Nanobody mutations at the surface of a bacterial RCK N-terminal domain-containing protein

The site on this bacterial RCK N-terminal domain-containing protein places aspartates beside aromatic and aliphatic side chains. A binder must cover nonpolar surface while leaving the neighbouring carboxylates either solvated or paired. All structures and outcomes described here are model predictions, not experimental measurements.

Target sequence: MNWILLIGDEKFNLDVIKAIKHPDSIRCYDVNEIKNRYCVDFGTDHIFYDYDETGSILMDYERKDLKKIPFKNPHIIIMTYTSEERLRNILQHSIFPKGIYVDNDFGLIIPMEEYVRLGMPTR

Starting nanobody sequence: QVQLQESGGGLVQAGGSLRLSCAASGNIRSRSAMGWYRQAPGKEREFVAGILRQGITNYADSVKGRFTISRDNAKNTVYLQMNSLKPEDTAVYYCAVGFFLLFGGLEGVLYWGQGTQVTVSS

The two are predicted to dock like this:
């Protein structure tokens, strides 16, 4: 199990994620009693989207990394995946909002469009 | 994968102190939090303390002022200094790595340690 971080402006939240179609998904649901976790189930694998409501992830960003993020009040969603092939398929074929950033948690903080163009490196 | 190895548990009299350690091996991602949870017999596992990579901490109300969490990022090791121990602190203590551990909850835990027993006698 591994993850990337999705970074958007103050309008970026799970409602935005829920509007995205996920090819080959079997079901999508809010995890019970975890209002900030959305699951997309593909049967053999899944994706979690976790919204950082408390800002605990954001507060652990160093100043050097915050400078790479163009939003005054960034919102962060953790995208957790069990399959790299699934991650790449979703990022290539689903329509994410323009202007969001990806932190691959391995040294890249760049726009989603650039992340896809570079082949979506997870390491 | 990440593997977690706890140490430092044992038997101690009420009012005493223990220091737990947990070394993580493998690749800990830079945005991961580390923390301690505990489980007493017949009870659910509960949050004790969490710490971010930059050293920001939070504690369960029941341990505030008595326990101190710290981490050594170079060694990927988290510590729990437990002072003024009470019989109600008796539990198996689990090291954890994951997200959102600063504010508790079990859903953010990605990796658990095997646990170390702490027993506080009256």
């Amino acid at each position: 199990m591994n993850w990337i971080l999705l970074i958007g402006d103050e309008k970026f939240n799970l409602d935005v994620i829920k509007a995205i179609k996920h090819p080959d998904s079997i079901r999508c649901y809010d995890v019970n009693e975890i209002k900030n976790r959305y699951c997309v189930d593909f049967g053999t694998d899944h994706i979690f989207y976790d919204y950082d409501e408390t800002g605990s992830i954001l507060m652990d960003y160093e100043r050097k990394d915050l400078k790479k993020i163009p939003f005054k009040n960034p919102h962060i969603i953790i995208m957790t995946y069990t399959s790299e092939e699934r991650l790449r398929n979703i990022l290539q074929h689903s329509i994410f909002p323009k202007g969001i950033y990806v932190d691959n948690d391995f040294g890249l903080i760049i726009p989603m469009e650039e992340y896809v163009r570079l082949g979506m490196p997870t390491r | 994968q990440v593997q977690l190895q706890e140490s430092g548990g044992g038997l101690v009299q009420a009012g005493g102190s223990l220091r737990l350690s947990c070394a993580a091996s493998g690749n800990i991602r830079s945005r991961s939090a580390m923390g301690w949870y505990r489980q007493a017999p017949g009870k659910e596992r509960e949050f004790v303390a969490g710490i971010l990579r930059q050293g920001i901490t939070n504690y369960a109300d029941s341990v505030k002022g008595r326990f101190t969490i710290s981490r050594d990022n170079a060694k990927n090791t988290v510590y729990l200094q437990m002072n003024s121990l009470k019989p109600e602190d008796t539990a198996v203590y689990y090291c954890a790595v994951g997200f959102f551990l600063l504010f508790g909850g079990l859903e953010g835990v990605l990796y658990w340690g095997q646990g170390t027993q702490v027993t506080v006698s009256s």

Numbering is sequential along each chain and follows no antibody scheme. Residues belong to the nanobody unless marked as the target's.

The first design, S30R/R31V in CDR1, ranks better than the start. S30 hydrogen-bonds to target D105, whereas R30 forms a salt bridge with target D65. V31 gives up arginine's salt bridges but adds nonpolar contact with target W3 and I57. Moving the charge may let the loop serve both kinds of surface. This design becomes the current lead.

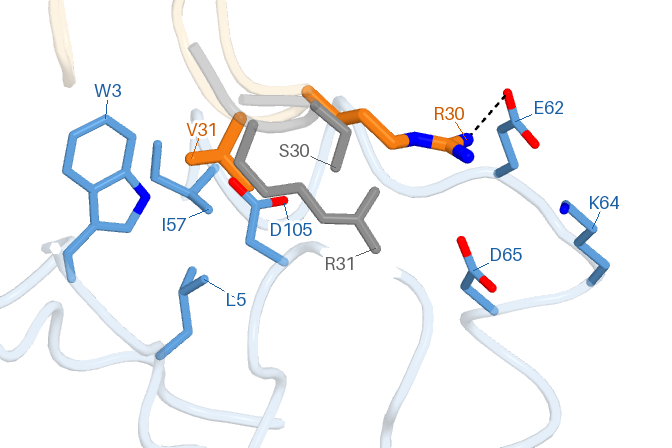
S30R/R31V near target W3, L5, I57, D65 and D105, with old side chains gray, new ones orange and target residues blue. Each close-up shows one of several predicted models, with close polar atoms joined by dashes; the text follows the consensus of the predictions, so the two can differ.

In CDR3, G98I/F100P is predicted to be helpful and is carried forward. Position 98 makes no steady target contact either way. F100 lies against target D50, D52, I57 and I78; after a shift in pose, P100 meets target W3 and I57, and L101 covers the former phenylalanine patch. Both mutations restrict the backbone and may favor this arrangement.

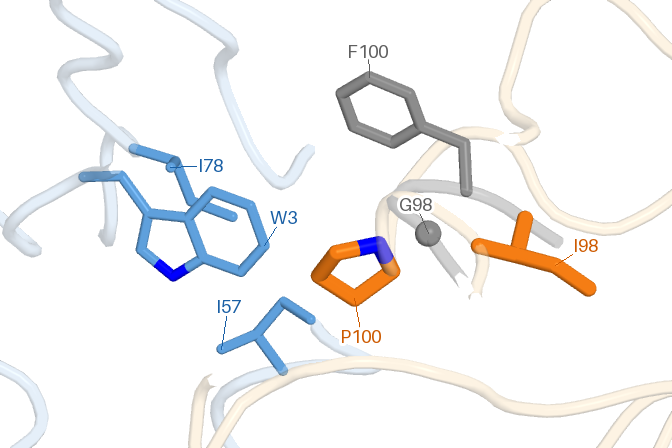
G98I/F100P with target W3, I57 and I78, the old binder overlaid on the new pose.

Predicted affinity decreases sharply with R53K/F99Y, which is dropped. In CDR2, position 53 keeps its backbone hydrogen bond to target D60. Y99 retains the ring contacts with target W3, D50 and I78 and adds hydrogen bonds to target D50 and T80. These may not repay the cost of desolvating a hydroxyl, although the lysine could also contribute.

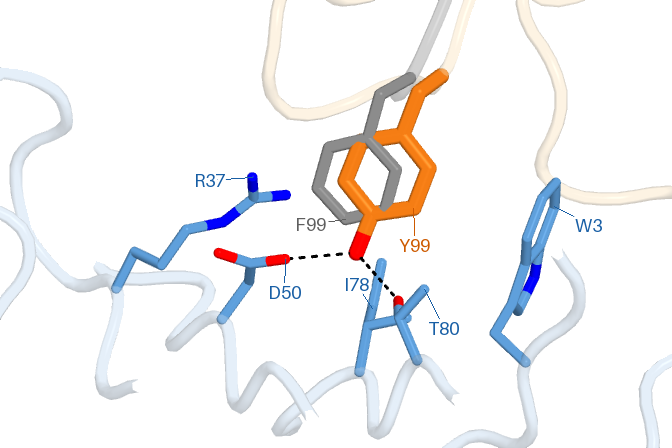
F99Y among target W3, R37, D50, I78 and T80.

P100K/L110K ranks far worse than the current lead and is set aside. Both original CDR3 residues rest on target W3, and P100 also touches target I57. The mutant cannot be placed reliably, so a mismatch between charged lysines and this nonpolar surface is only an inference.

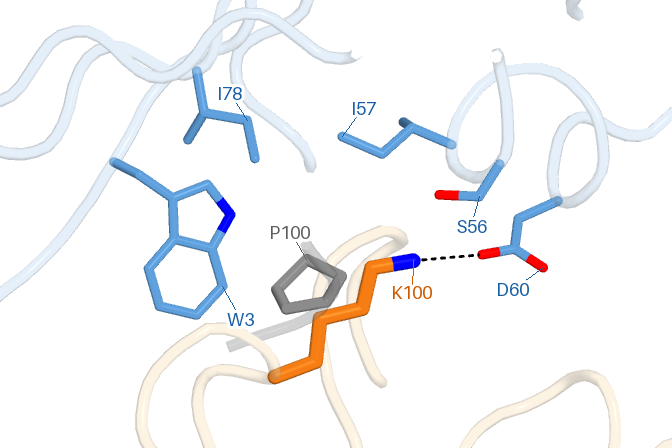
P100K near target W3, I57, D60 and I78.

The CDR1 pair R30Y/S32L is predicted to be very harmful and is not kept. Y30 stays against target D105 and F106 but loses the salt bridge to target D65 and the backbone hydrogen bond to target D105. L32 touches target W3, as serine does. Its bulk might disturb the loop, but the two effects cannot be separated.

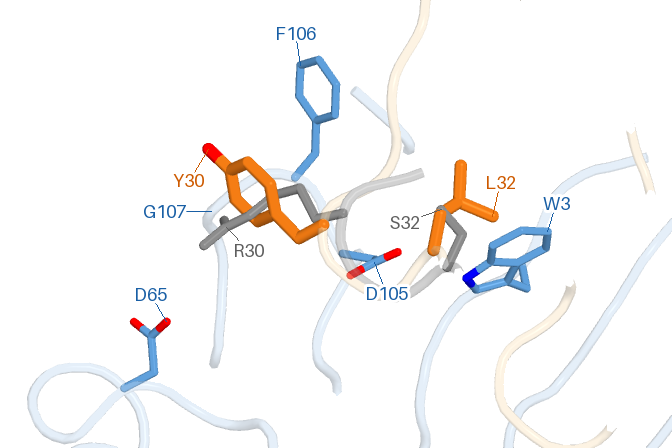
R30Y/S32L beside target W3, D65, D105 and F106.

With L52V/G55F in CDR2, the design ranks worse, and the current lead stands. L52 contacts target S56 and D60, while the shorter valine only grazes the aspartate. F55 leans on target D60, which glycine hardly reaches, and Q54 loses its packing there. An aromatic ring may be a poor partner for this carboxylate.

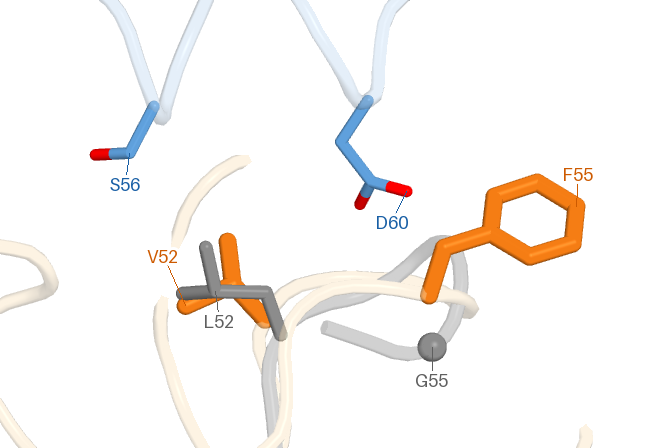
L52V/G55F beside target S56 and D60.

R30K/L110N brings a large decrease in predicted affinity and is discarded. K30 preserves the salt bridge with target D65 but no longer lies against target F106. N110 trades leucine's contact with target W3 for a hydrogen bond to the backbone of target M1. P100 also leaves that tryptophan, so uncovering its ring is a plausible cause.

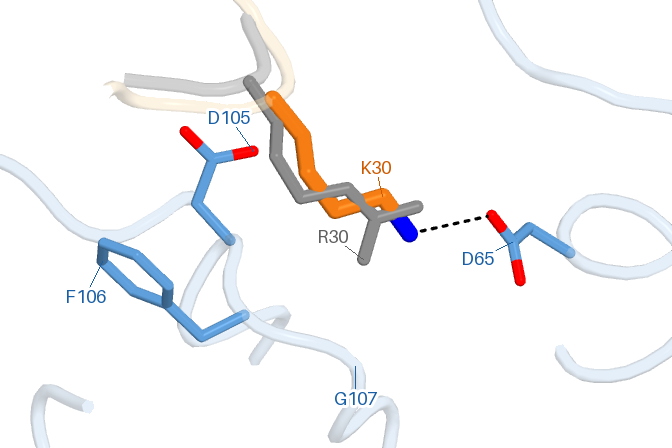
R30K near target D65, D105 and F106.

The CDR3 design L101R/Y111I ranks far worse and is not adopted. L101 sits among target D50, D52, I57 and I78, whereas Y111 merely brushes target M1. No dependable pose emerges for the mutant. Despite its aspartates, the patch under position 101 may need a nonpolar side chain.

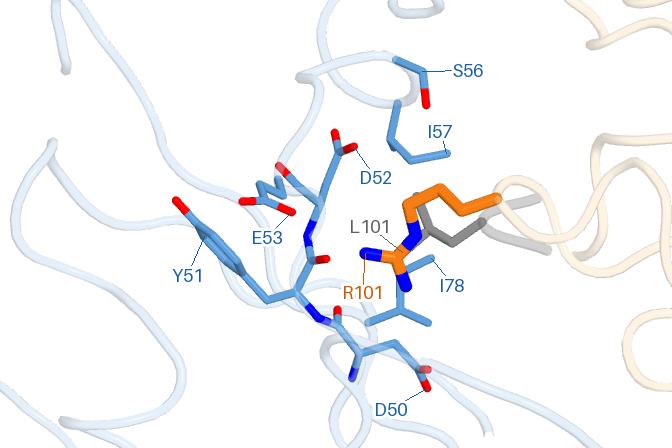
L101R overlaid on the earlier pose, with target D50, D52, I57 and I78.

Predicted affinity increases with R29Q/V31R, which becomes the current lead. Q29 loses arginine's salt bridge to target D105 but keeps a hydrogen bond to the backbone of target W3 and settles against target N2 and F106. R31 preserves valine's contacts with target L5 and I57 while adding salt bridges to target D60 and D105. Its aliphatic stem and charged tip appear to suit this mixed surface. This reverses the earlier R31V, but with different neighbours, and neither step isolates position 31.

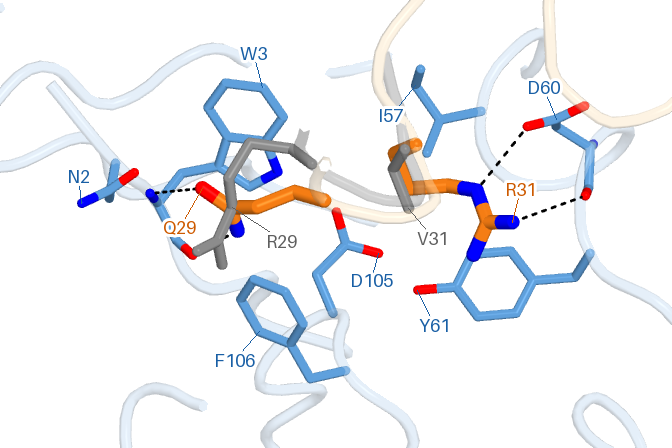
R29Q/V31R among target N2, W3, I57, D60, D105 and F106.

Q54G/E107A is predicted to be harmless but offers no gain, so the current lead stays. G54 loses glutamine's packing against target D60 yet keeps the backbone hydrogen bond, while R31 and R53 lose hydrogen bonds to that residue. In CDR3, E107 only skims target I34, and alanine makes no lasting contact. Neither original side chain seems essential.

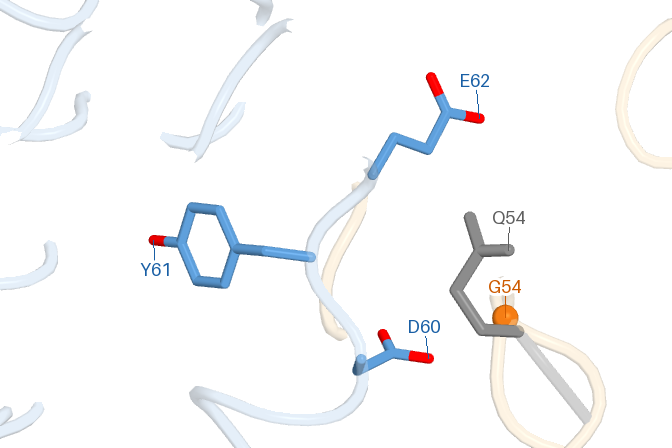
Q54G beside target D60, Y61 and E62.

S32A/E107A ranks about level with the current lead and is not carried forward. Alanine at 32 touches target W3 just as serine does, suggesting that the hydroxyl is dispensable. Position 107 again gives up only a marginal contact.

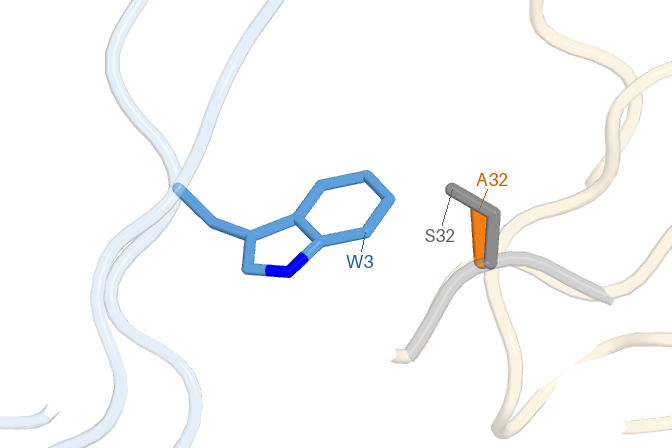
S32A next to target W3.

For I28R/L101D, predicted affinity decreases greatly, and the pair is dropped. Position 28 in CDR1 remains at the fringe, near target F106. D101 loses all of leucine's steady contacts, and the binder's hold on target D60 loosens. Repulsion from target D50 and D52, together with lost nonpolar contact, is a likely explanation.

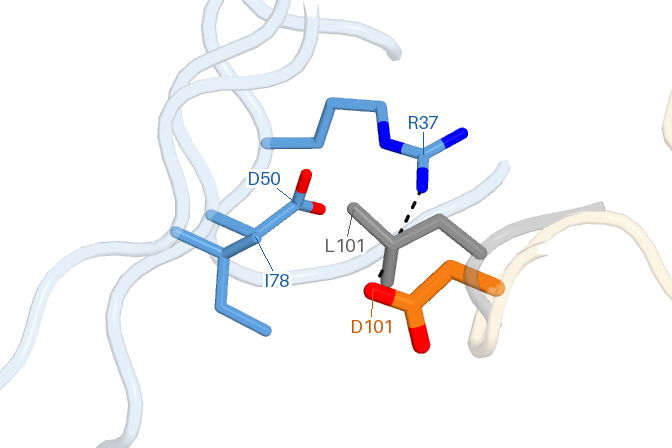
L101D with target R37, D50 and I78, the old binder overlaid on the new pose.

Q29R/F99R is predicted to be strongly harmful and leaves the current lead in place. R29, present in earlier leads, keeps glutamine's contacts and adds hydrogen bonds. R99 abandons target W3, D50 and I78 for target M1 and sits near the like charge of target R37. Position 99 is therefore the more probable cause.

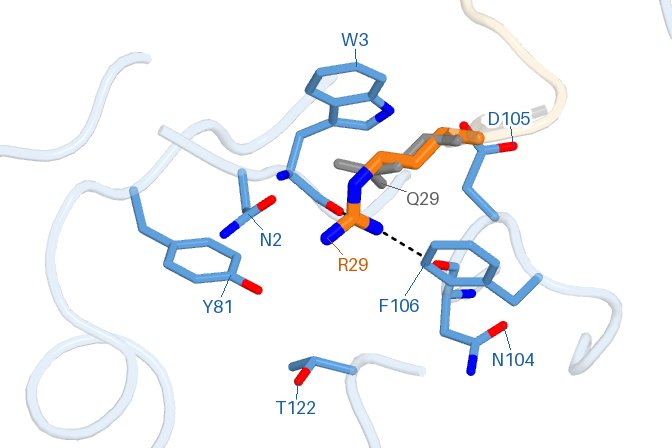
Q29R among target N2, W3, N104, D105 and F106.

Predicted affinity is essentially unchanged by I56M/L102I, which is not retained. In CDR2, M56 keeps the contact with target M59 and also reaches target S56. In CDR3, either isomer at 102 touches target I34. Both positions seem to tolerate a similar hydrophobic residue.

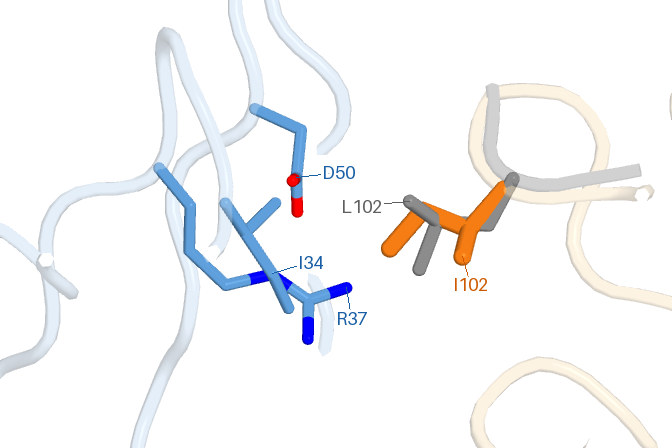
L102I near target I34, R37 and D50.

R30I/Q54K ranks about the same as the current lead and does not replace it. I30 keeps the backbone hydrogen bonds to target D105 and adds contact with target F106. In this lead, R30 has no steady salt bridge to lose, which may explain why its charge is expendable. K54 maintains the contacts with target D60 and adds a hydrogen bond to the backbone of target Y61, without evident benefit.

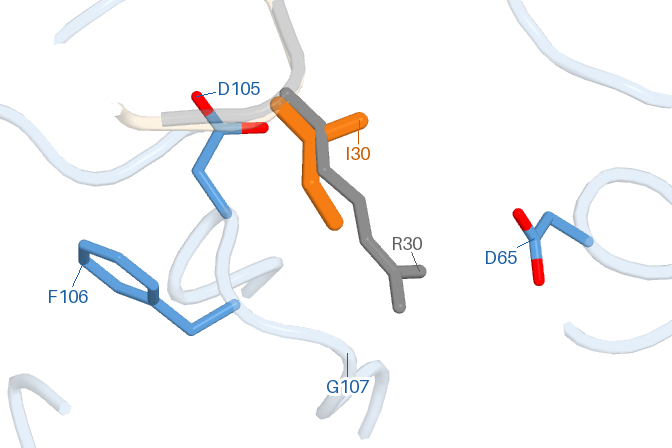
R30I beside target D65, D105 and F106.

The best design overall is the lead produced by R29Q/V31R. It ranks far better than the start, and its interface is predicted with confidence. Because position 31 returns to arginine, its net mutations are R29Q/S30R/G98I/F100P.

Final nanobody sequence: QVQLQESGGGLVQAGGSLRLSCAASGNIQRRSAMGWYRQAPGKEREFVAGILRQGITNYADSVKGRFTISRDNAKNTVYLQMNSLKPEDTAVYYCAVIFPLLFGGLEGVLYWGQGTQVTVSS

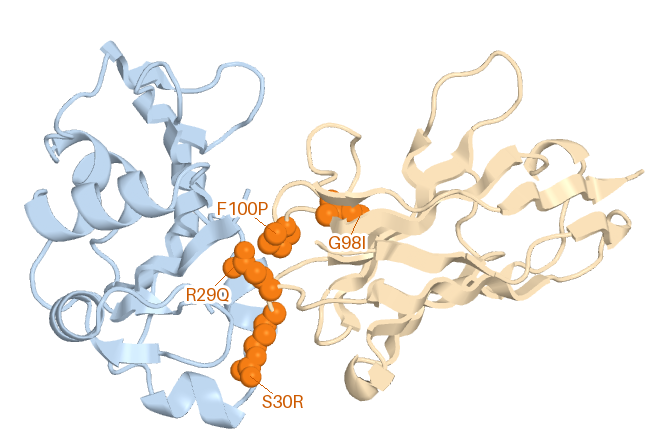
The final complex, with the target pale blue, the binder pale orange and side chains that differ from the start as orange spheres.

The predictions favor a binder that covers target W3, I57 and I78 with nonpolar CDR3 side chains: phenylalanine at 99, proline at 100 (introduced with isoleucine at 98), and leucine at 101 and 110. In CDR1, they favor glutamine at 29 together with an arginine at 31 that spans target D60 and D105, and a small residue at 32. Positions 30 and 54 hydrogen-bond through their backbones and, in the best design, appear tolerant of change, as do 56, 102 and 107.

Because the mutations come in pairs, these assignments remain inferences. The predictions argue against charged or more polar residues at 99, 100, 101 and 110, even where they offer new hydrogen bonds or lie near an opposite charge. They also disfavor combining tyrosine at 30 with a bulkier residue at 32, or shortening L52 while placing a ring at 55.